Designing a minibinder against 4-hydroxy-4-methyl-2-oxoglutarate aldolase

The target is 4-hydroxy-4-methyl-2-oxoglutarate aldolase from a Pseudomonadales bacterium.

Target sequence: MTVYATADLCDQFGEAVQVCRSPLRNFGVNRPFEGPIATIRCFRDNGLIRETLRTAGEGRILVVDAGGVLDCALVGGDLGGNATSHGWAGIIVNGAVRDLAELAQLPIGVRALGAWPGRATRDGSGDQEITVTFGEVTFAPGHWLCADQDGLVVMKTRP

Starting binder sequence: GISEEELEELMKQLRKLAWKYVMGRKGKDPYKEYEELYNEIERLAKEGKIEELRKILEELKAAQ

Predicted starting complex, target first:
């Protein structure tokens, strides 16, 4: 099975590749990661993220559309650790994270717009397993995500 | 009066029902609409306007 760099995917599959335009920063493992997508949409609340990352990840990447809010952290060291221990391959946050020193030690991918030390509420409001859109990319549950130093891409099926 | 625990429960209910209400309407920009409602609810709580919060809760419940 061939593992592709994101640049190679763009060259090889052209229009089938969606390239994320959001300026996501790397907070987790400094190596490529890939997997099928699971989704959450929320606003200033990480309760649903917490519940989800305690379930079996099965190599999935959790994509969180938190509205791009930069003054509320949705994921920190504890949740990153939970994701790791439950078999998630990565977490993508359209929003902020915290505990950067702890996140940097994780063996999974973590991408977000920025960092903020204050946490979200934990009520559990939001939706899961729905299509979310940010960075001019449509992230649908079950689609395939690849990320490396050059960027983050999404395709309908594993290449 | 309202206890801190009662206010927290009221706020949790408000935020959850507000999400369902706004997203269910399928407006032009539901995320912006939710943010506006969220900020209004937070403002009322900071100002101690508990009866207004209860009115909003009843309206959201009735809209379900």
């Amino acid at each position: 099975m061939t593992v592709y760099a994101t640049a190679d995917l763009c060259d090889q599959f052209g229009e089938a590749v969606q390239v994320c335009r959001s300026p996501l920063r790397n907070f987790g493992v400094n190596r490529p990661f890939e997997g099928p997508i699971a989704t959450i949409r929320c606003f200033r609340d990480n309760g649903l993220i917490r519940e989800t990352l305690r379930t079996a990840g099965e190599g999935r990447i959790l994509v969180v559309d938190a509205g791009g809010v930069l003054d509320c952290a949705l994921v920190g060291g504890d949740l990153g650790g939970n994701a790791t221990s439950h078999g998630w391959a990565g977490i993508i946050v359209n929003g902020a994270v915290r505990d950067l020193a702890e996140l940097a030690q994780l063996p999974i991918g973590v991408r977000a717009l920025g960092a903020w030390p204050g946490r979200a509420t934990r009520d559990g409001s939001g939706d899961q397993e729905i299509t979310v859109t940010f960075g001019e990319v449509t992230f649908a549950p079950g689609h395939w995500l690849c990320a490396d130093q050059d960027g983050l891409v999404v395709m309908k099926t594993r290449p | 009066g309202i206890s801190e625990e009662e206010l927290e429960e009221l706020m949790k209910q408000l935020r959850k029902l507000a999400w369902k209400y706004v997203m269910g309407r399928k407006g032009k920009d539901p995320y912006k609409e939710y943010e506006e409602l969220y900020n209004e609810i937070e403002r009322l709580a900071k100002e101690g306007k508990i009866e207004e919060l209860r009115k909003i809760l009843e309206e959201l419940k009735a809209a379900q």

All structures and binding effects described here are computed predictions, not laboratory measurements.

The first mutant changes Y to E at position 34, in the binder's second helix, where the tyrosine rests against the target's F43. Binding is predicted to diminish sharply, so the starting design remains the incumbent, the best so far. The mutant has no reliable docked position. A charged carboxylate is probably a poor substitute for a ring beside phenylalanine.

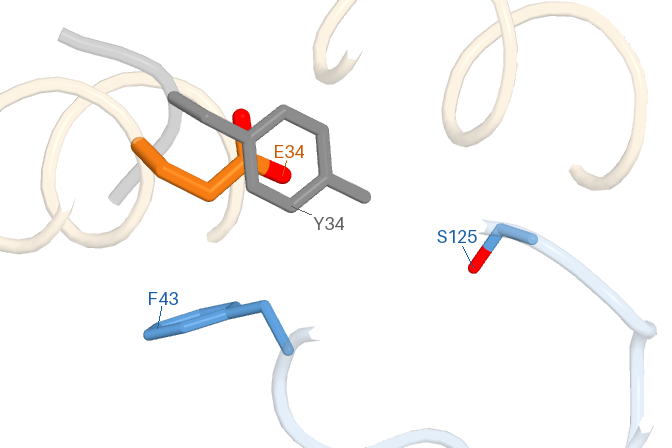
Y to E at binder position 34 near target F43 and S125, with the old side chain gray, the new one orange and target residues blue. Each close-up shows one of several predicted models, with close polar atoms joined by dashes; the description keeps to bonds found in a majority of the models.

Next comes K to R at position 16, in the first helix, where the lysine touches target S125. The mutation is predicted to be tolerated, with no clear gain, and is not kept. Arginine hydrogen-bonds to the backbone of target D123, apparently an even trade between long, positive side chains.

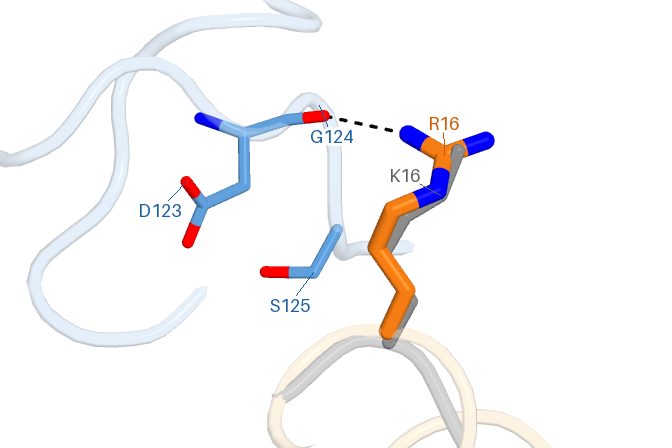
K to R at position 16, with target D123, G124 and S125.

The third mutant combines R to G at position 15 with W to N at position 19. Binder R15 forms a salt bridge with target D123, while W19 lies against target R41, C42, G126 and D127 and hydrogen-bonds to D127. The pair is predicted to be severely damaging. No dependable binding arrangement emerges, and the loss of either large side chain could be responsible.

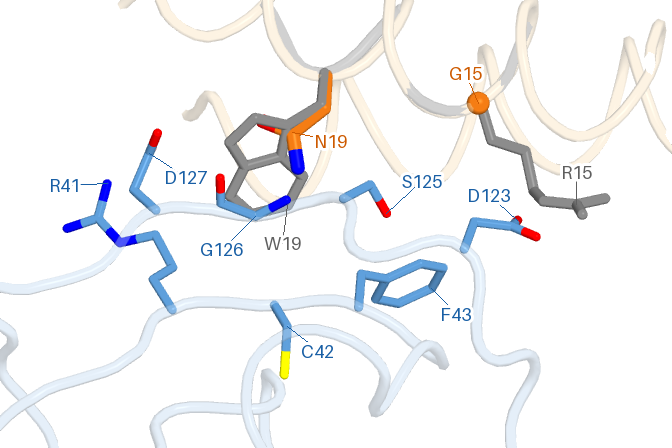
R to G at position 15 and W to N at position 19, overlaid on the earlier pose, with target residues including R41, D123 and D127.

Now R to K at position 15 accompanies K to Y at position 16, replacing the binder residues that meet target D123 and S125, respectively. Together they are predicted to destabilize the complex greatly. The binder cannot be placed with confidence. Lysine may not reproduce arginine's hydrogen bonding despite its charge, or tyrosine may fit poorly.

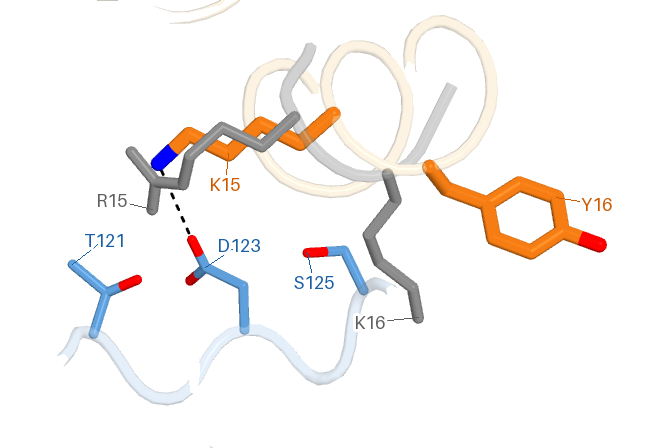
R to K at position 15 and K to Y at position 16, with target T121, D123 and S125.

Another mutant pairs R to H at position 15, the partner of target D123, with Y to W at position 34, against target F43. This combination is predicted to diminish binding. Histidine hydrogen-bonds to D123, and tryptophan touches F43 and S125. Binder E35 gains a salt bridge to target R44, but binder K12 and Y38 lose their packing. Giving up the D123 salt bridge is a plausible cost, though the mutations cannot be judged separately.

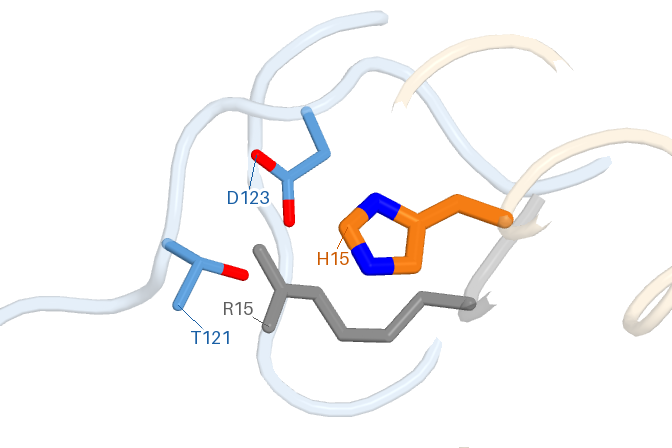
R to H at position 15, with target T121 and D123.

In the first helix, K12 leans on target D123, and the next mutation is K to S at position 12. It is predicted to be advantageous, and this mutant becomes the incumbent. Serine hydrogen-bonds to D123, while binder Y31 loses contact with target G67. A short hydroxyl-bearing side chain seems to serve the aspartate better than a long, flexible one.

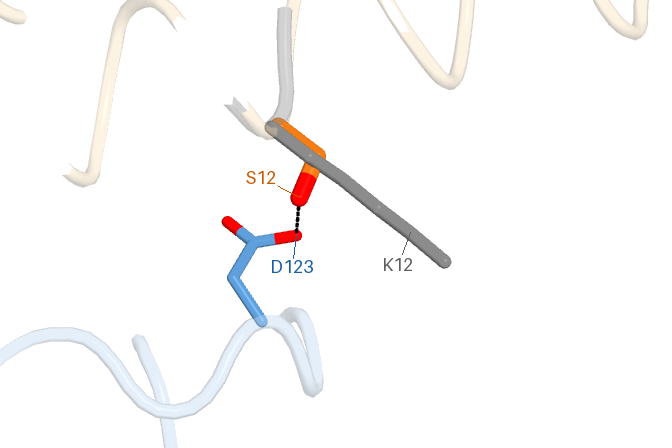
K to S at position 12, with target D123.

With that hydrogen bond to target D123 in place, the following mutant changes S to R at position 12. The change is predicted to destabilize the complex, so serine stays. Arginine touches D123 without a hydrogen bond or salt bridge, as lysine did. Geometry appears to matter more here than opposite charge.

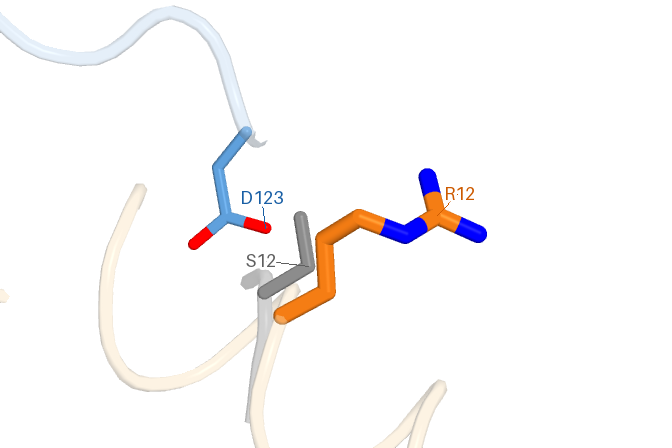
S to R at position 12, with target D123.

The incumbent's K16 now lies against target D123, and the mutation is K to H at position 16. This is predicted to be damaging. Yet histidine hydrogen-bonds to the D123 backbone and touches target G124 and S125, and binder Y31 gains backbone hydrogen bonds too. These contacts do not explain the result, although losing the positive charge shared by lysine and arginine might.

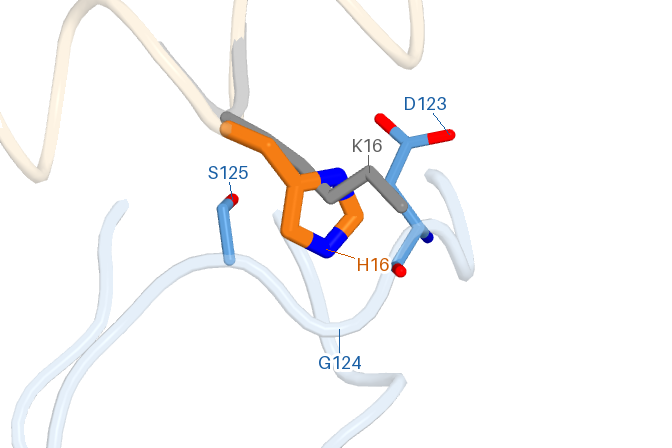
K to H at position 16, with target D123, G124 and S125.

Consider W to Y at position 19 together with E to K at position 35. Binder W19 spans target R41, C42 and the S125 to D127 loop, hydrogen-bonding to D127, and E35 touches target F43. The double mutant is predicted to diminish binding. Tyrosine keeps the hydrogen bond but leaves R41 and C42, while lysine still touches F43. The smaller ring or the added positive charge near target R44 could be the cause.

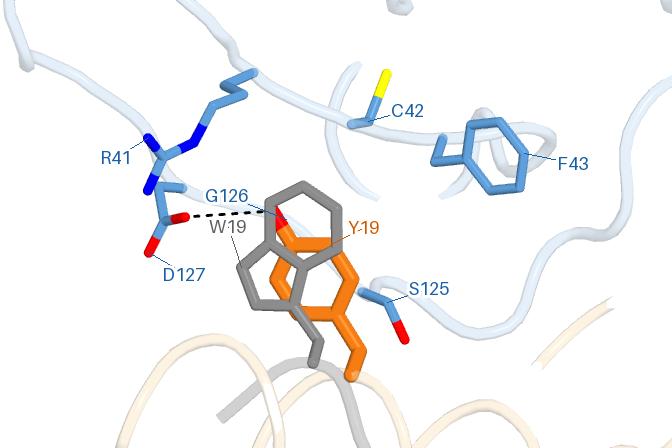
W to Y at position 19, with target R41, C42, F43 and S125 to D127.

The next mutant carries E to D at position 8 and R to L at position 15. Binder E8 sits near the like-charged target D123, whereas R15 bridges to D123 and touches target T121. The predicted damage is severe, and the docking becomes uncertain. Leucine cannot pair with a carboxylate, making it the likelier cause, though aspartate may contribute.

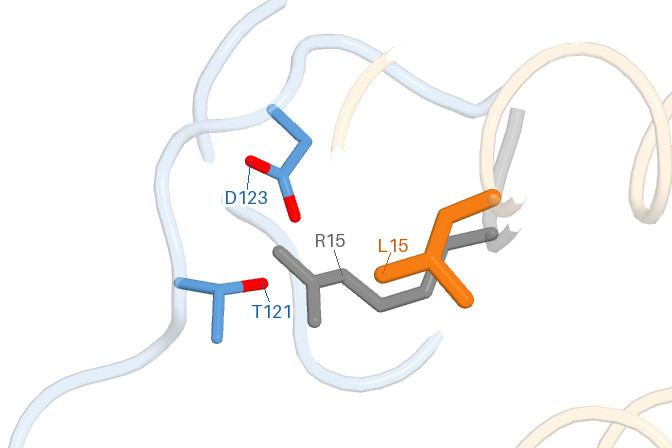
R to L at position 15, with target T121 and D123.

A single mutation, W to F at position 19, replaces the ring that covers target R41, C42 and the nearby loop and hydrogen-bonds to D127. It is predicted to destabilize the complex substantially. Phenylalanine still touches C42, S125 and G126 but loses R41 and D127. Unlike tryptophan and tyrosine, it has no side-chain hydrogen-bond donor, which suggests that the link to D127 matters.

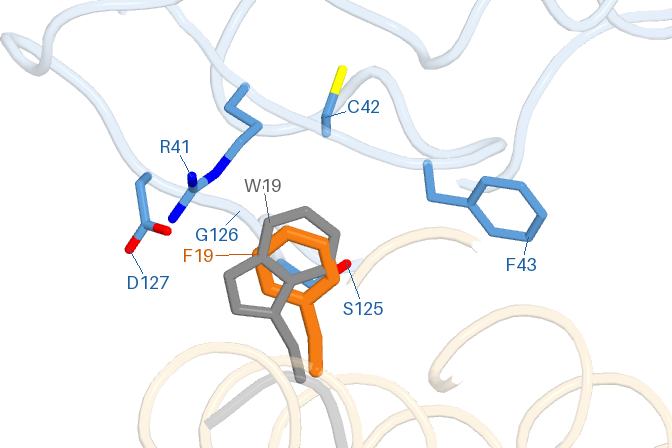
W to F at position 19, with target R41, C42, F43 and S125 to D127.

Now W to Y at position 19 is combined with Y to A at position 31, in the second helix. Both old residues touch target R41, and W19 also holds the hydrogen bond to D127. The pair is predicted to boost binding greatly, and both mutations pass into the new incumbent.

The binder shifts on the target. Its Y19 keeps the D127 bond and reaches F43, and A31 fits against F43 and G67. Binder M23 now meets target R41, P30 meets F43, and E35 moves from F43 to R44, while Y38 also leaves F43. Smaller side chains probably let the helices settle more snugly around F43. Neither mutation is tested alone, so the credit belongs to the pair.

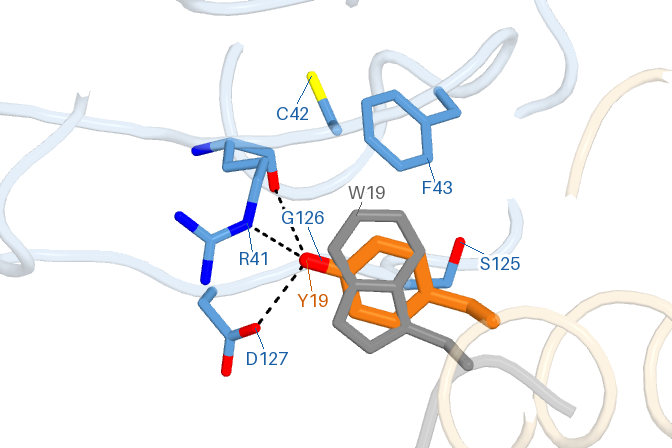
W to Y at position 19, with target R41, C42, F43 and S125 to D127.

In this arrangement binder Y34 still rests on target F43, and the next mutant has Y to I at position 34. Binding is predicted to diminish. Isoleucine retains contact with F43, but binder A31 loses target G67. A branched aliphatic group seems to support this packing less well than tyrosine's flat ring.

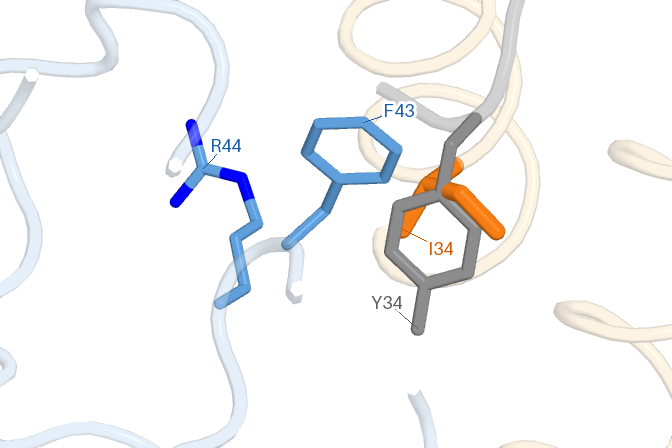
Y to I at position 34, with target F43 and R44.

The mutation A to Q at position 31 replaces the methyl group lying against target F43 and G67. It is predicted to be highly damaging. Glutamine only grazes target R41, C42 and F43. Binder Y19 and P30 lose F43 and M23 loses R41, while E35 and Y38 return to F43. Much of the earlier rearrangement is undone, suggesting that it needs a small residue at 31.

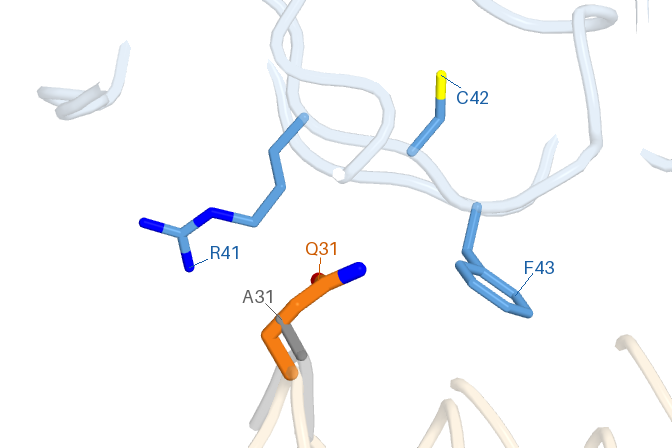
A to Q at position 31, with the earlier binder overlaid on the new pose, beside target R41, C42 and F43.

Back in the first helix, S to D at position 12 joins R to K at position 15. Both old residues bond to target D123, and R15 also touches T121. These mutations are predicted to destabilize the complex severely, with no trustworthy placement of the binder. The new aspartate may repel D123, and lysine may grip it less well than arginine, but the effects are confounded.

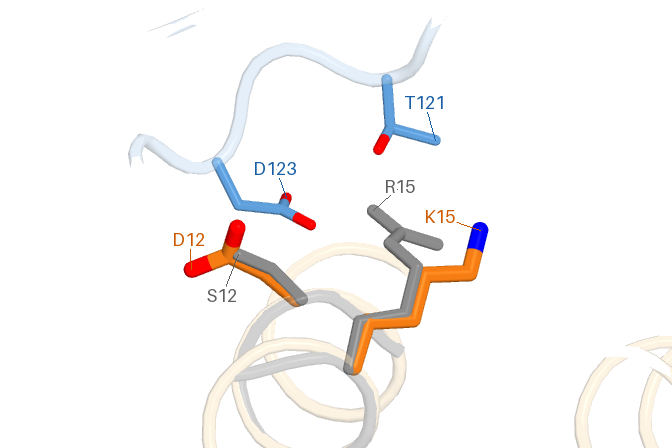
S to D at position 12 and R to K at position 15, overlaid on the earlier pose, with target T121 and D123.

The mutation R to I at position 15 changes only the residue that touches target T121 and forms the salt bridge with D123. Predicted binding diminishes drastically, and no convincing complex is found. This isolates the importance of R15, most likely because a hydrophobic side chain cannot replace its charged hydrogen bonds.

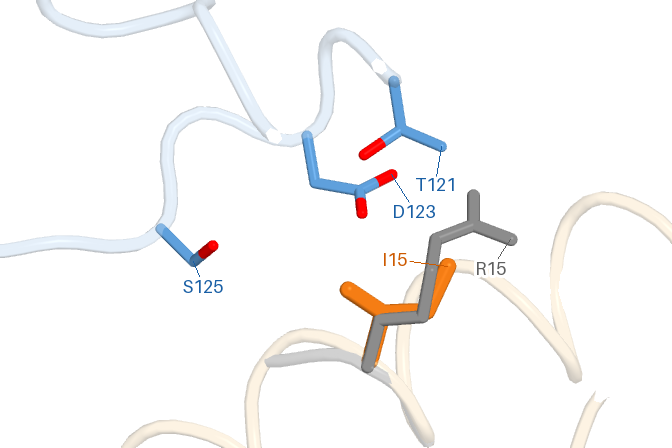
R to I at position 15, overlaid on the earlier pose, with target T121, D123 and S125.

The best design overall carries K to S at position 12, W to Y at position 19 and Y to A at position 31. It is predicted to bind far better than the starting design, with a confidently modelled interface.

Final binder sequence: GISEEELEELMSQLRKLAYKYVMGRKGKDPAKEYEELYNEIERLAKEGKIEELRKILEELKAAQ

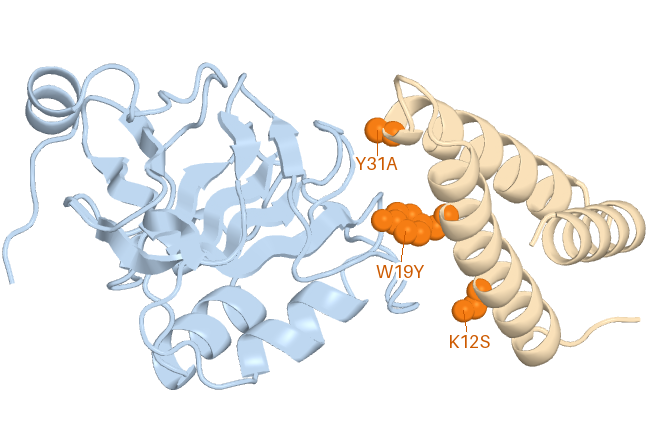
The final complex, with the target pale blue, the binder pale orange and side chains that differ from the start as orange spheres.

On the binder's first helix, the predictions favor a polar cluster around target D123: serine at 12 for a hydrogen bond, arginine at 15 for a salt bridge, and a positive residue at 16. At 19 they favor an aromatic side chain that can hydrogen-bond to target D127, with tyrosine doing best when paired with alanine at 31.

Around target F43, they favor close packing by binder Y19, P30, a small A31 and an aromatic Y34. On the flanks, binder M23 touches target R41, Y38 touches R44, and E35 forms a salt bridge with R44, though none of these three is tested alone. The predictions argue against replacing R15, and against a long basic residue at 12, histidine at 16, phenylalanine at 19, glutamine at 31, and glutamate or isoleucine at 34.